Substitutions in a nanobody against a bacterial cytoplasmic protein

The target is a bacterial cytoplasmic protein, or possibly one domain of it: MSIHIIPVNKLSAKALQGVIEEFISRNGTDYGAVEASLETMFRQVKSKLKDGSVVLVFDDETETTNIFLADDPILKKLR

The starting nanobody, numbered sequentially along its chain, is: QVQLQESGGGLVQPGGSLRLSCAASGTSIGNKNLGWYRQAPGKERELVASINSNGLIGYAESVEGRFTISRDNVKNTLYLQMNSLKPEDTAMYYCRDPFFSSWGQGTQVTVSS

Folding the sequences together gives this model.
Amino acid sequence: MSIHIIPVNKLSAKALQGVIEEFISRNGTDYGAVEASLETMFRQVKSKLKDGSVVLVFDDETETTNIFLADDPILKKLR
Amino acid sequence: QVQLQESGGGLVQPGGSLRLSCAASGTSIGNKNLGWYRQAPGKERELVASINSNGLIGYAESVEGRFTISRDNVKNTLYLQMNSLKPEDTAMYYCRDPFFSSWGQGTQVTVSS
Repeated sequence: MSIHIIPVNKLSAKALQGVIEEFISRNGTDYGAVEASLETMFRQVKSKLKDGSVVLVFDDETETTNIFLADDPILKKLR
Repeated sequence: QVQLQESGGGLVQPGGSLRLSCAASGTSIGNKNLGWYRQAPGKERELVASINSNGLIGYAESVEGRFTISRDNVKNTLYLQMNSLKPEDTAMYYCRDPFFSSWGQGTQVTVSS
């Protein structure tokens, strides 16, 4: 099983937007009673990716992306 | 609104075991990145166990080999089996999606002789 960190600076602005929106859609749409807007969630995730507090990861087996906290223990498999 | 409710904490002696539960309502947990966090008095919250939407699992070194995270999609519940408990495991424990949920009330685990 392989997961790979995707450097954010290697994605076009459009690709980055698509990855973040897909992540929010997969994880955030079930919180429909929450007052935060999807735009607010997008800005928060993008800001955390840019400052490095979260990381973008690609999973080769499922061919999907995920976003983890930078200190997430799952990432030990890459260190 | 999605709610994650922690339960199963208590007072145990060192070496004891507890199983924490995180019951979800308003959402399915099977497609979520979820984790167990703890906050001891005077310390910051710490991510101790995580499970991602693809089933990958990770543990902080302080708990590896003693704690087991699991997910039951039928019961829509996340679990943390804690074995060989130590006084330093004393904390309020929370389950959370770190990007999209609020902190709940948590469940207190106290390990003391």

The structures and binding effects described here, however plausible, are predictions and have not been measured.

Round 1 makes K32Q+F100Y, in CDR1 and CDR3 of the starting design, a baseline with no reliable placement from which to read contacts. With these substitutions, the predicted association seems to deteriorate. The variant cannot be placed either, so the cause is unclear.

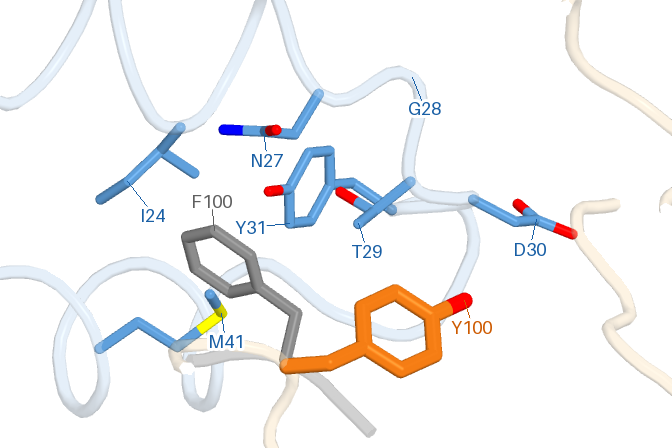
F100Y near target Asn27, Tyr31 and Met41, with the old side chain gray, the new one orange and target residues blue. In every panel, a dashed line is a polar contact in that particular model; the text counts only contacts that most of the models share.

Round 2 makes N54D+G58R+D97E+F100L in CDR2 and CDR3, again without known contacts. Bearing these substitutions, the binder is expected to bind less strongly. Its position remains uncertain, leaving no structural explanation.

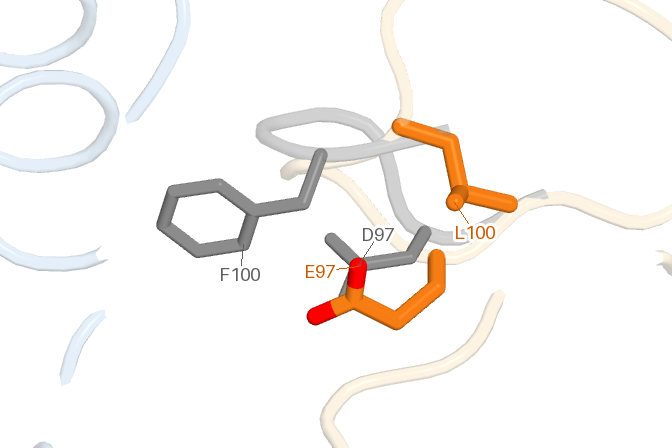
F100L and D97E, with the old binder laid onto the new pose and no target residue close enough to draw.

Round 3 makes N52S+I57T in CDR2 of the same unplaced baseline. For this variant, predicted affinity improves greatly, and it becomes the baseline. A defined complex emerges, with binder Ser52 against target Phe68 and the backbone of binder Thr57 hydrogen-bonded to target Lys77. The small serine may fit beside the ring where asparagine cannot, though either substitution could be responsible.

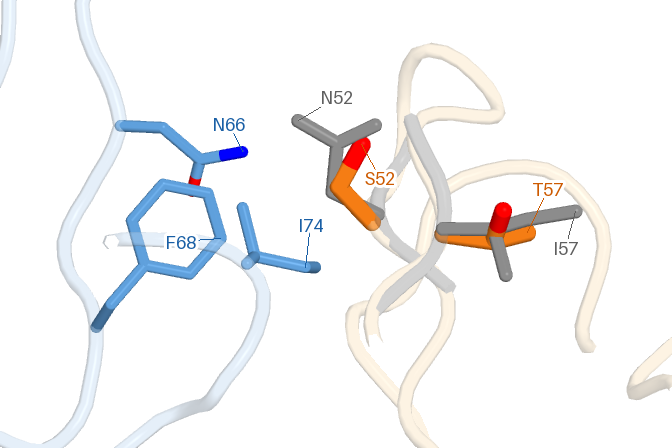
N52S and I57T with target Asn66, Phe68 and Ile74.

Round 4 makes I51V+F99Y+F100V+S102T. Binder Phe99 rests on target Phe23, Val54, Ile67 and Phe68, and binder Phe100 on target Phe23, Asn27, Gly28, Tyr31, Met41 and Val45. Binder Ile51 and Ser102 only graze target Ile74 and Tyr31, respectively. Per the model, the set probably lowers affinity. Binder Tyr99 trades target Phe68 for a hydrogen bond to the target's Ile67 backbone, while binder Val100 and Thr102 make no lasting contact. Valine is probably too short to cover the largely hydrophobic patch.

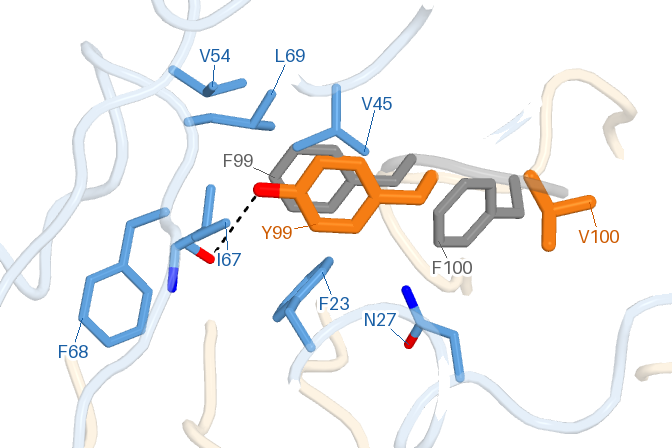
F99Y and F100V with target Phe23, Val45, Val54 and Ile67.

Round 5 makes L56F+Y59G+F100G+S101A. Binder Leu56 brushes target Ile3, Asp59 and Ile74, and the binder's Tyr59 backbone bonds to target Lys76. Binder Phe100 covers its patch, while binder Ser101 meets target Tyr31. Predicted binding under these substitutions is impaired. Binder Phe56 lies against target Ile3, but both glycines hardly reach the target, and binder Glu64 loses a salt bridge to target Lys76. Removing two aromatic side chains likely costs more than the new ring returns.

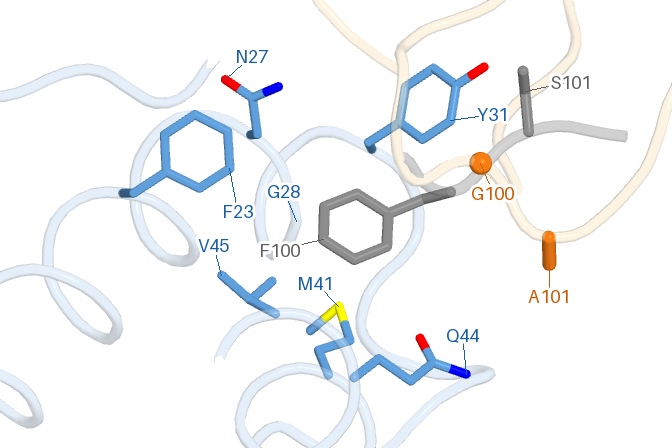
F100G and S101A with target Phe23, Tyr31, Met41 and Val45.

Round 6 makes S52K+S101F, replacing serines that touch target Phe68 and Tyr31, respectively. With this pair, the modelled association seems to deteriorate sharply. No reliable complex remains. A long, charged lysine may not fit beside target Phe68, although the new phenylalanine could also contribute.

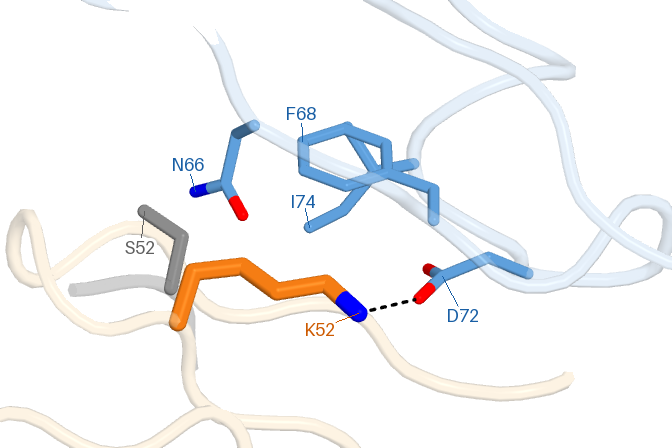
S52K with target Asn66, Phe68, Asp72 and Ile74.

Round 7 makes N31H+S101R. Binder Asn31 skims target Arg26 and Asn27, and binder Ser101 lies against target Tyr31. Bearing these substitutions, the binder is predicted to bind with about unchanged strength, and the baseline stays. Binder His31 settles against target Arg26, but binder Arg101 finds no stable partner, and the neighbouring phenylalanines shift their contacts. Gains and losses may cancel.

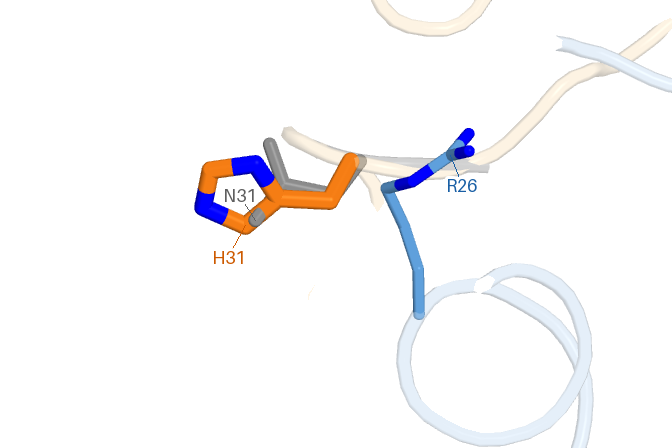
N31H with target Arg26.

Round 8 makes G26R+S28R+N54T+F99I. Binder Gly26 and Ser28 have no lasting contacts, binder Asn54 hydrogen-bonds to target Thr62 and Thr64, and binder Phe99 sits among target Phe23, Val54, Ile67 and Phe68. For this variant, computed affinity improves, and all four substitutions enter the baseline. Binder Thr54 bonds to target Asp59, and binder Ile99 keeps target Phe23, Val54 and Ile67. The arginines scarcely engage, and the salt bridge to target Lys76 disappears. The new hydrogen bond or a better aliphatic fit may explain the gain, but neither is isolated.

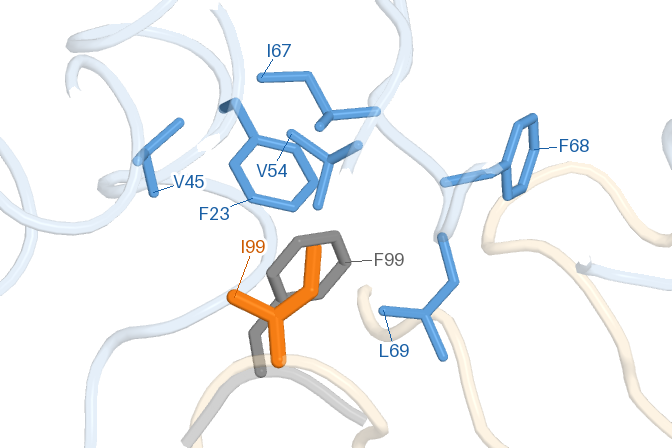
F99I with target Phe23, Val54, Ile67 and Phe68.

Round 9 makes S50N+G58N. Binder Ser50 hydrogen-bonds to target Asp72 and touches target Ile74, while binder Gly58 grazes target Pro73 and Ile74. Per the model, the pair probably lowers affinity a great deal. The binder loses its defined placement, perhaps because larger side chains crowd this stretch of the target.

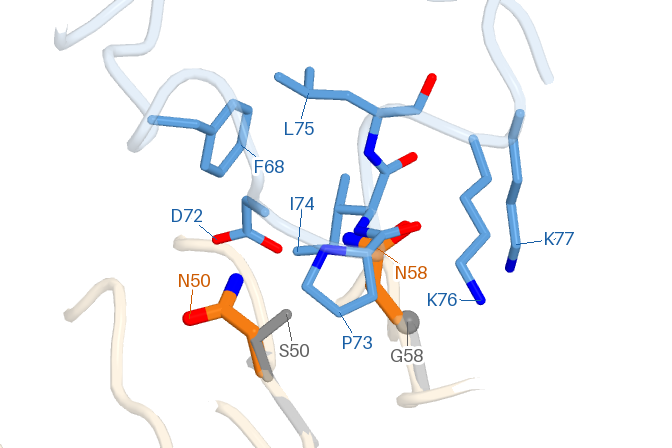
S50N and G58N, with the variant laid onto the earlier design's pose, near target Asp72, Pro73 and Ile74.

Round 10 makes S53R+G58R. Binder Ser53 hydrogen-bonds to target Arg26 and Asn66, and binder Gly58 lies by target Pro73 and Ile74. Predicted binding under this pair is severely impaired. No dependable complex forms. Repulsion from target Arg26 and crowding at binder position 58 are both plausible causes.

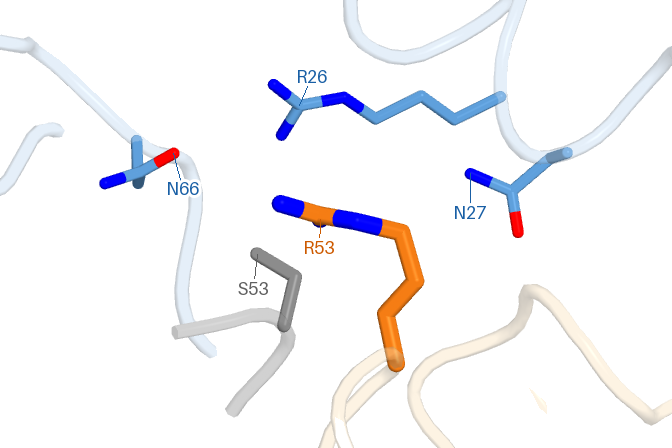
S53R with target Arg26, Asn27 and Asn66.

Round 11 makes N31S+S50T+S53K+T57D. Binder Asn31 rests on target Arg26, while the other three hydrogen-bond: Ser50 to target Asp72, Ser53 to target Arg26 and Asn66, and Thr57 to target Lys77. With this set, the computed association seems to deteriorate. Binder Thr50 keeps its bond, binder Ser31 gains one to the target's Arg26 backbone, and binder Lys53 bonds to target Thr64 and Thr65. However, the lysine brings positive charge close to target Arg26, and binder Asp57 loses the backbone bond, which together may outweigh the additions.

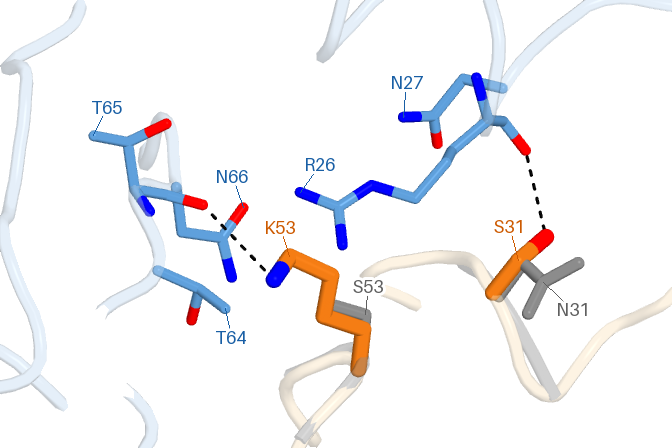
S53K and N31S with target Arg26, Thr64, Thr65 and Asn66.

Round 12 makes S50R+I51V+S52T+T54S, at residues whose main target partners are Asp72, Ile74 (faintly), Phe68 and Asp59, respectively. Bearing these substitutions, the binder is expected to bind far less strongly. It can no longer be positioned with confidence. Arginine could complement target Asp72 in charge, but its bulk, or threonine's extra methyl beside target Phe68, may prevent a close approach.

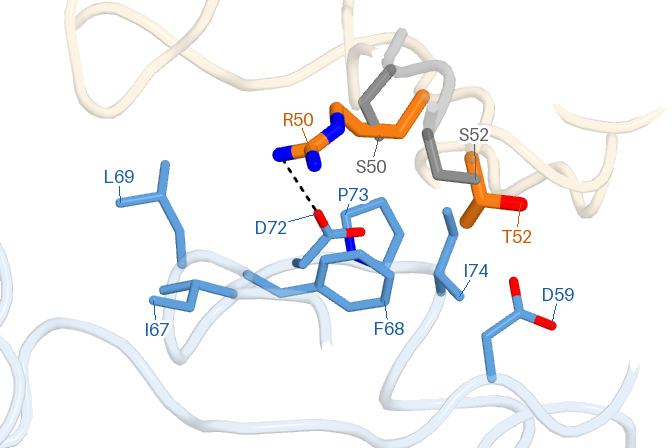
S50R and S52T with target Phe68, Asp72 and Ile74.

Round 13 makes N33E+S50Q+D97F+I99F. Binder Asn33 hydrogen-bonds to target Asn27, Asn66 and the Ile67 backbone, and leans on target Phe68. Binder Ser50 bonds to target Asp72, binder Asp97 brushes target Asn27, and binder Ile99 meets target Phe23, Val54 and Ile67. For this variant, predicted affinity declines steeply. Binder Glu33 loses the asparagine's bonds and sits near the like charge of target Asp72, to which binder Gln50 makes no hydrogen bond. Binder Phe99 still finds hydrophobic partners, while Phe97 finds none. The disrupted polar network is the likeliest cause.

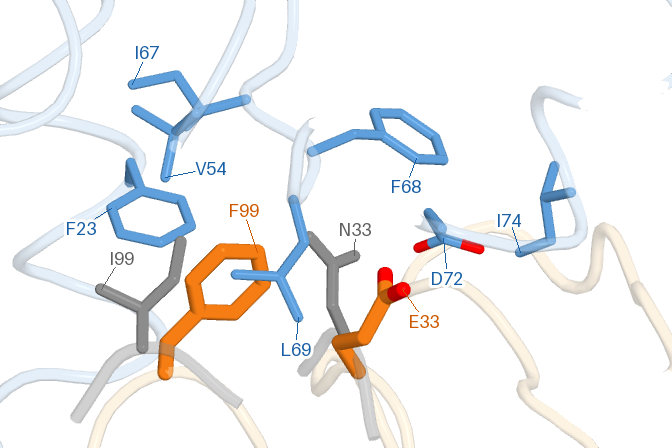
I99F and N33E with target Phe23, Val54, Phe68 and Asp72.

Round 14 makes S52E+L56I. Binder Ser52 abuts target Phe68, and binder Leu56 now nestles against target Ile3 and Ile74. Per the model, the pair probably lowers affinity markedly. No trustworthy arrangement remains. As with lysine earlier, a long charged residue at binder position 52 seems poorly suited to the aromatic surface.

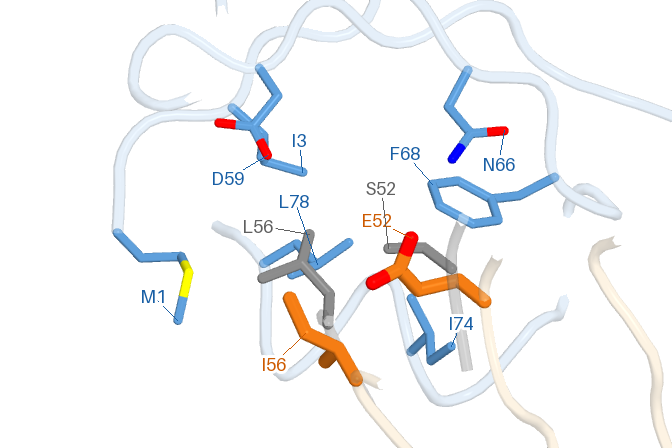
S52E and L56I with target Ile3, Asp59, Phe68 and Ile74.

Round 15 makes N31H+G58S. Binder Asn31 contacts target Arg26, and binder Gly58 skims target Pro73 and Ile74. Modelled binding under this pair is greatly impaired, and the complex becomes undefined. Because N31H is part of a neutral pair on an earlier baseline, suspicion falls on G58S. That position may need glycine's small size or backbone freedom.

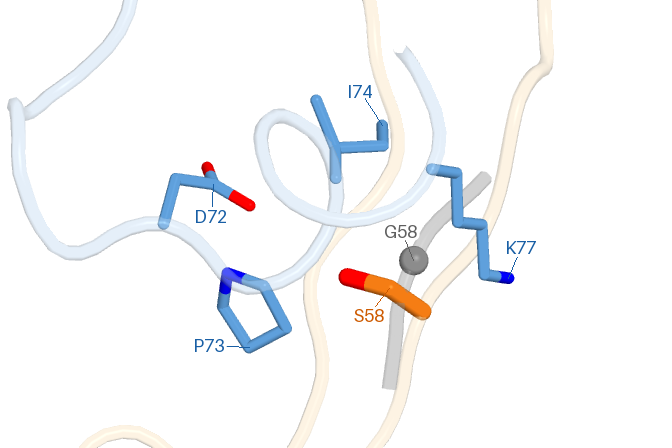
G58S with target Asp72, Pro73, Ile74 and Lys77.

Round 16 makes K32L+S50N+L56R+T57L. Binder Lys32, Ser50 and Thr57 bond to the target's Asn27 backbone, Asp72 and Lys77, respectively, and binder Leu56 covers target Ile3 and Ile74. With this set, the predicted association seems to deteriorate severely. The new contacts cannot be read reliably. Placing arginine between hydrophobic residues and enlarging binder Ser50 are both possible liabilities.

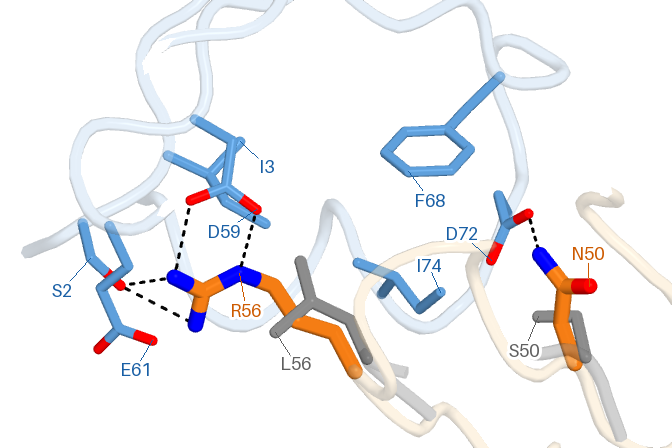
L56R and S50N with target Ile3, Asp59, Asp72 and Ile74.

Round 17 makes Y59F+I99P. The binder's Tyr59 backbone bonds to target Lys76, and binder Ile99 touches target Phe23, Val54 and Ile67. Bearing this pair, the binder is predicted to bind much less strongly. Binder Pro99 retains only target Phe23, and binder Phe59 loses the bond and merely grazes target Pro73. Proline probably fills the site poorly and may distort CDR3.

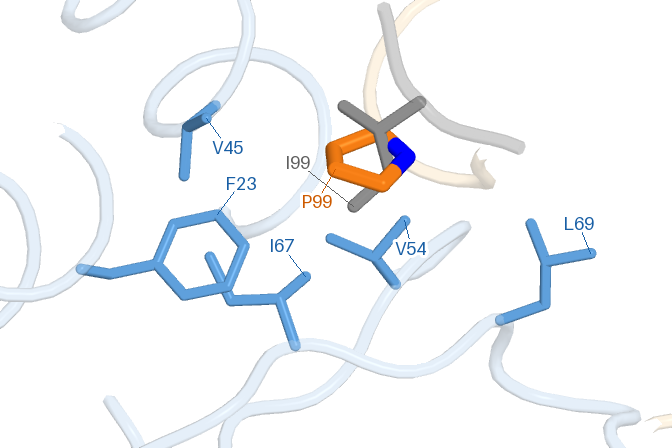
I99P with target Phe23, Val54 and Ile67.

Round 18 makes P98L+S101G. Binder Pro98 rests on target Leu69, while binder Ser101 has no persistent contact in this baseline. Predicted binding under this pair is improved, and both substitutions join the baseline. Binder Leu98 keeps the same partner, Gly101 stays free, and a few contacts elsewhere lapse, so contacts alone do not explain the gain. Leucine may fit target Leu69 better, or the loop may benefit from flexibility.

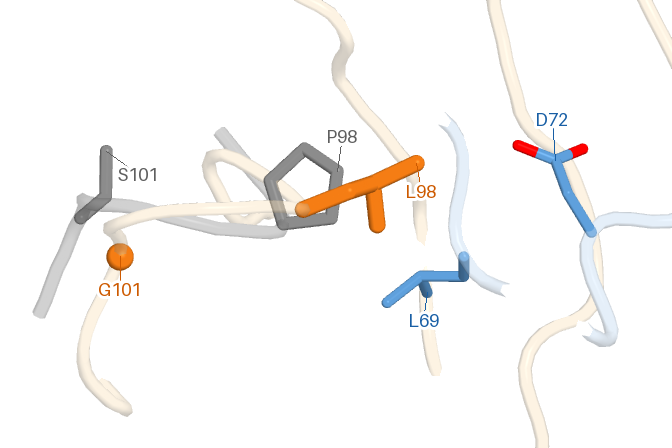
P98L and S101G with target Leu69 and Asp72.

Round 19 makes N33I+Y59F. Binder Asn33 bonds to target Asn66 and the Ile67 backbone while touching target Phe68, and binder Tyr59 bonds to target Lys76. For this variant, computed affinity declines sharply. Binder Ile33 reaches target Phe23, but its side chain cannot hydrogen-bond, a likely cost. Binder Phe59 again loses the backbone bond, which the missing hydroxyl does not directly explain.

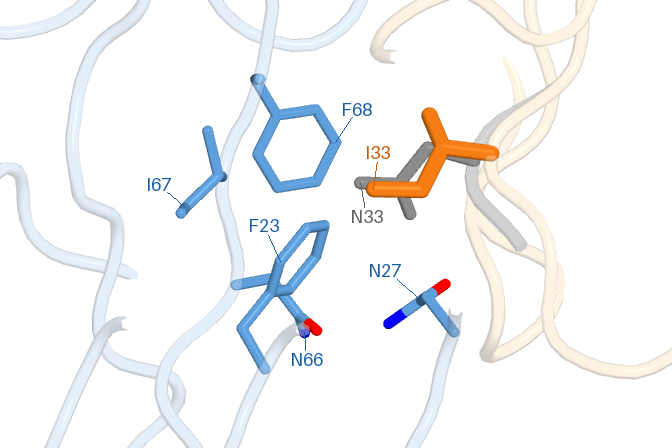
N33I with target Phe23, Asn66, Ile67 and Phe68.

The best design overall is the round 18 baseline, which carries N52S+I57T, G26R+S28R+N54T+F99I and P98L+S101G. It is predicted to bind far better than the start, with moderate confidence in the modelled interface. Its sequence is: QVQLQESGGGLVQPGGSLRLSCAASRTRIGNKNLGWYRQAPGKERELVASISSTGLTGYAESVEGRFTISRDNVKNTLYLQMNSLKPEDTAMYYCRDLIFGSWGQGTQVTVSS

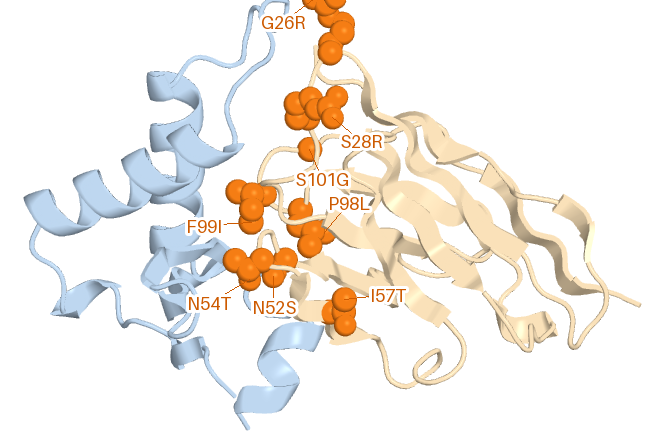
The whole final complex, with the target pale blue, the binder pale orange and side chains that differ from the start as orange spheres.

No substitution is tested alone, so the preferences at each position are inferences. In CDR3, the predictions favor hydrophobic side chains: Leu98 against target Leu69, Ile99 against target Phe23, Ile67 and Phe68, and Phe100 across target Phe23, Asn27, Met41 and Val45. In CDR1, they favor Asn33, whose amide suits target Asn66 and the Ile67 backbone, supported by binder Asn31 on target Arg26 and binder Lys32 bonding to the target's Asn27 backbone.

In CDR2, the predictions favor small polar residues: Ser50 at target Asp72, Ser52 at target Phe68, Ser53 at target Asn66 and Thr54 at target Asp59. Binder Leu56 covers target Ile3 and Ile74, and framework Leu47 meets target Pro73. The backbones of binder Thr57 and Tyr59 bond to target Lys77 and Lys76, with glycine preferred between them. In the binder, the predictions argue against enlarging positions 50, 52 or 58, placing positive charge at 53, replacing Asn33 or Tyr59, putting proline at 99 and shrinking Phe100.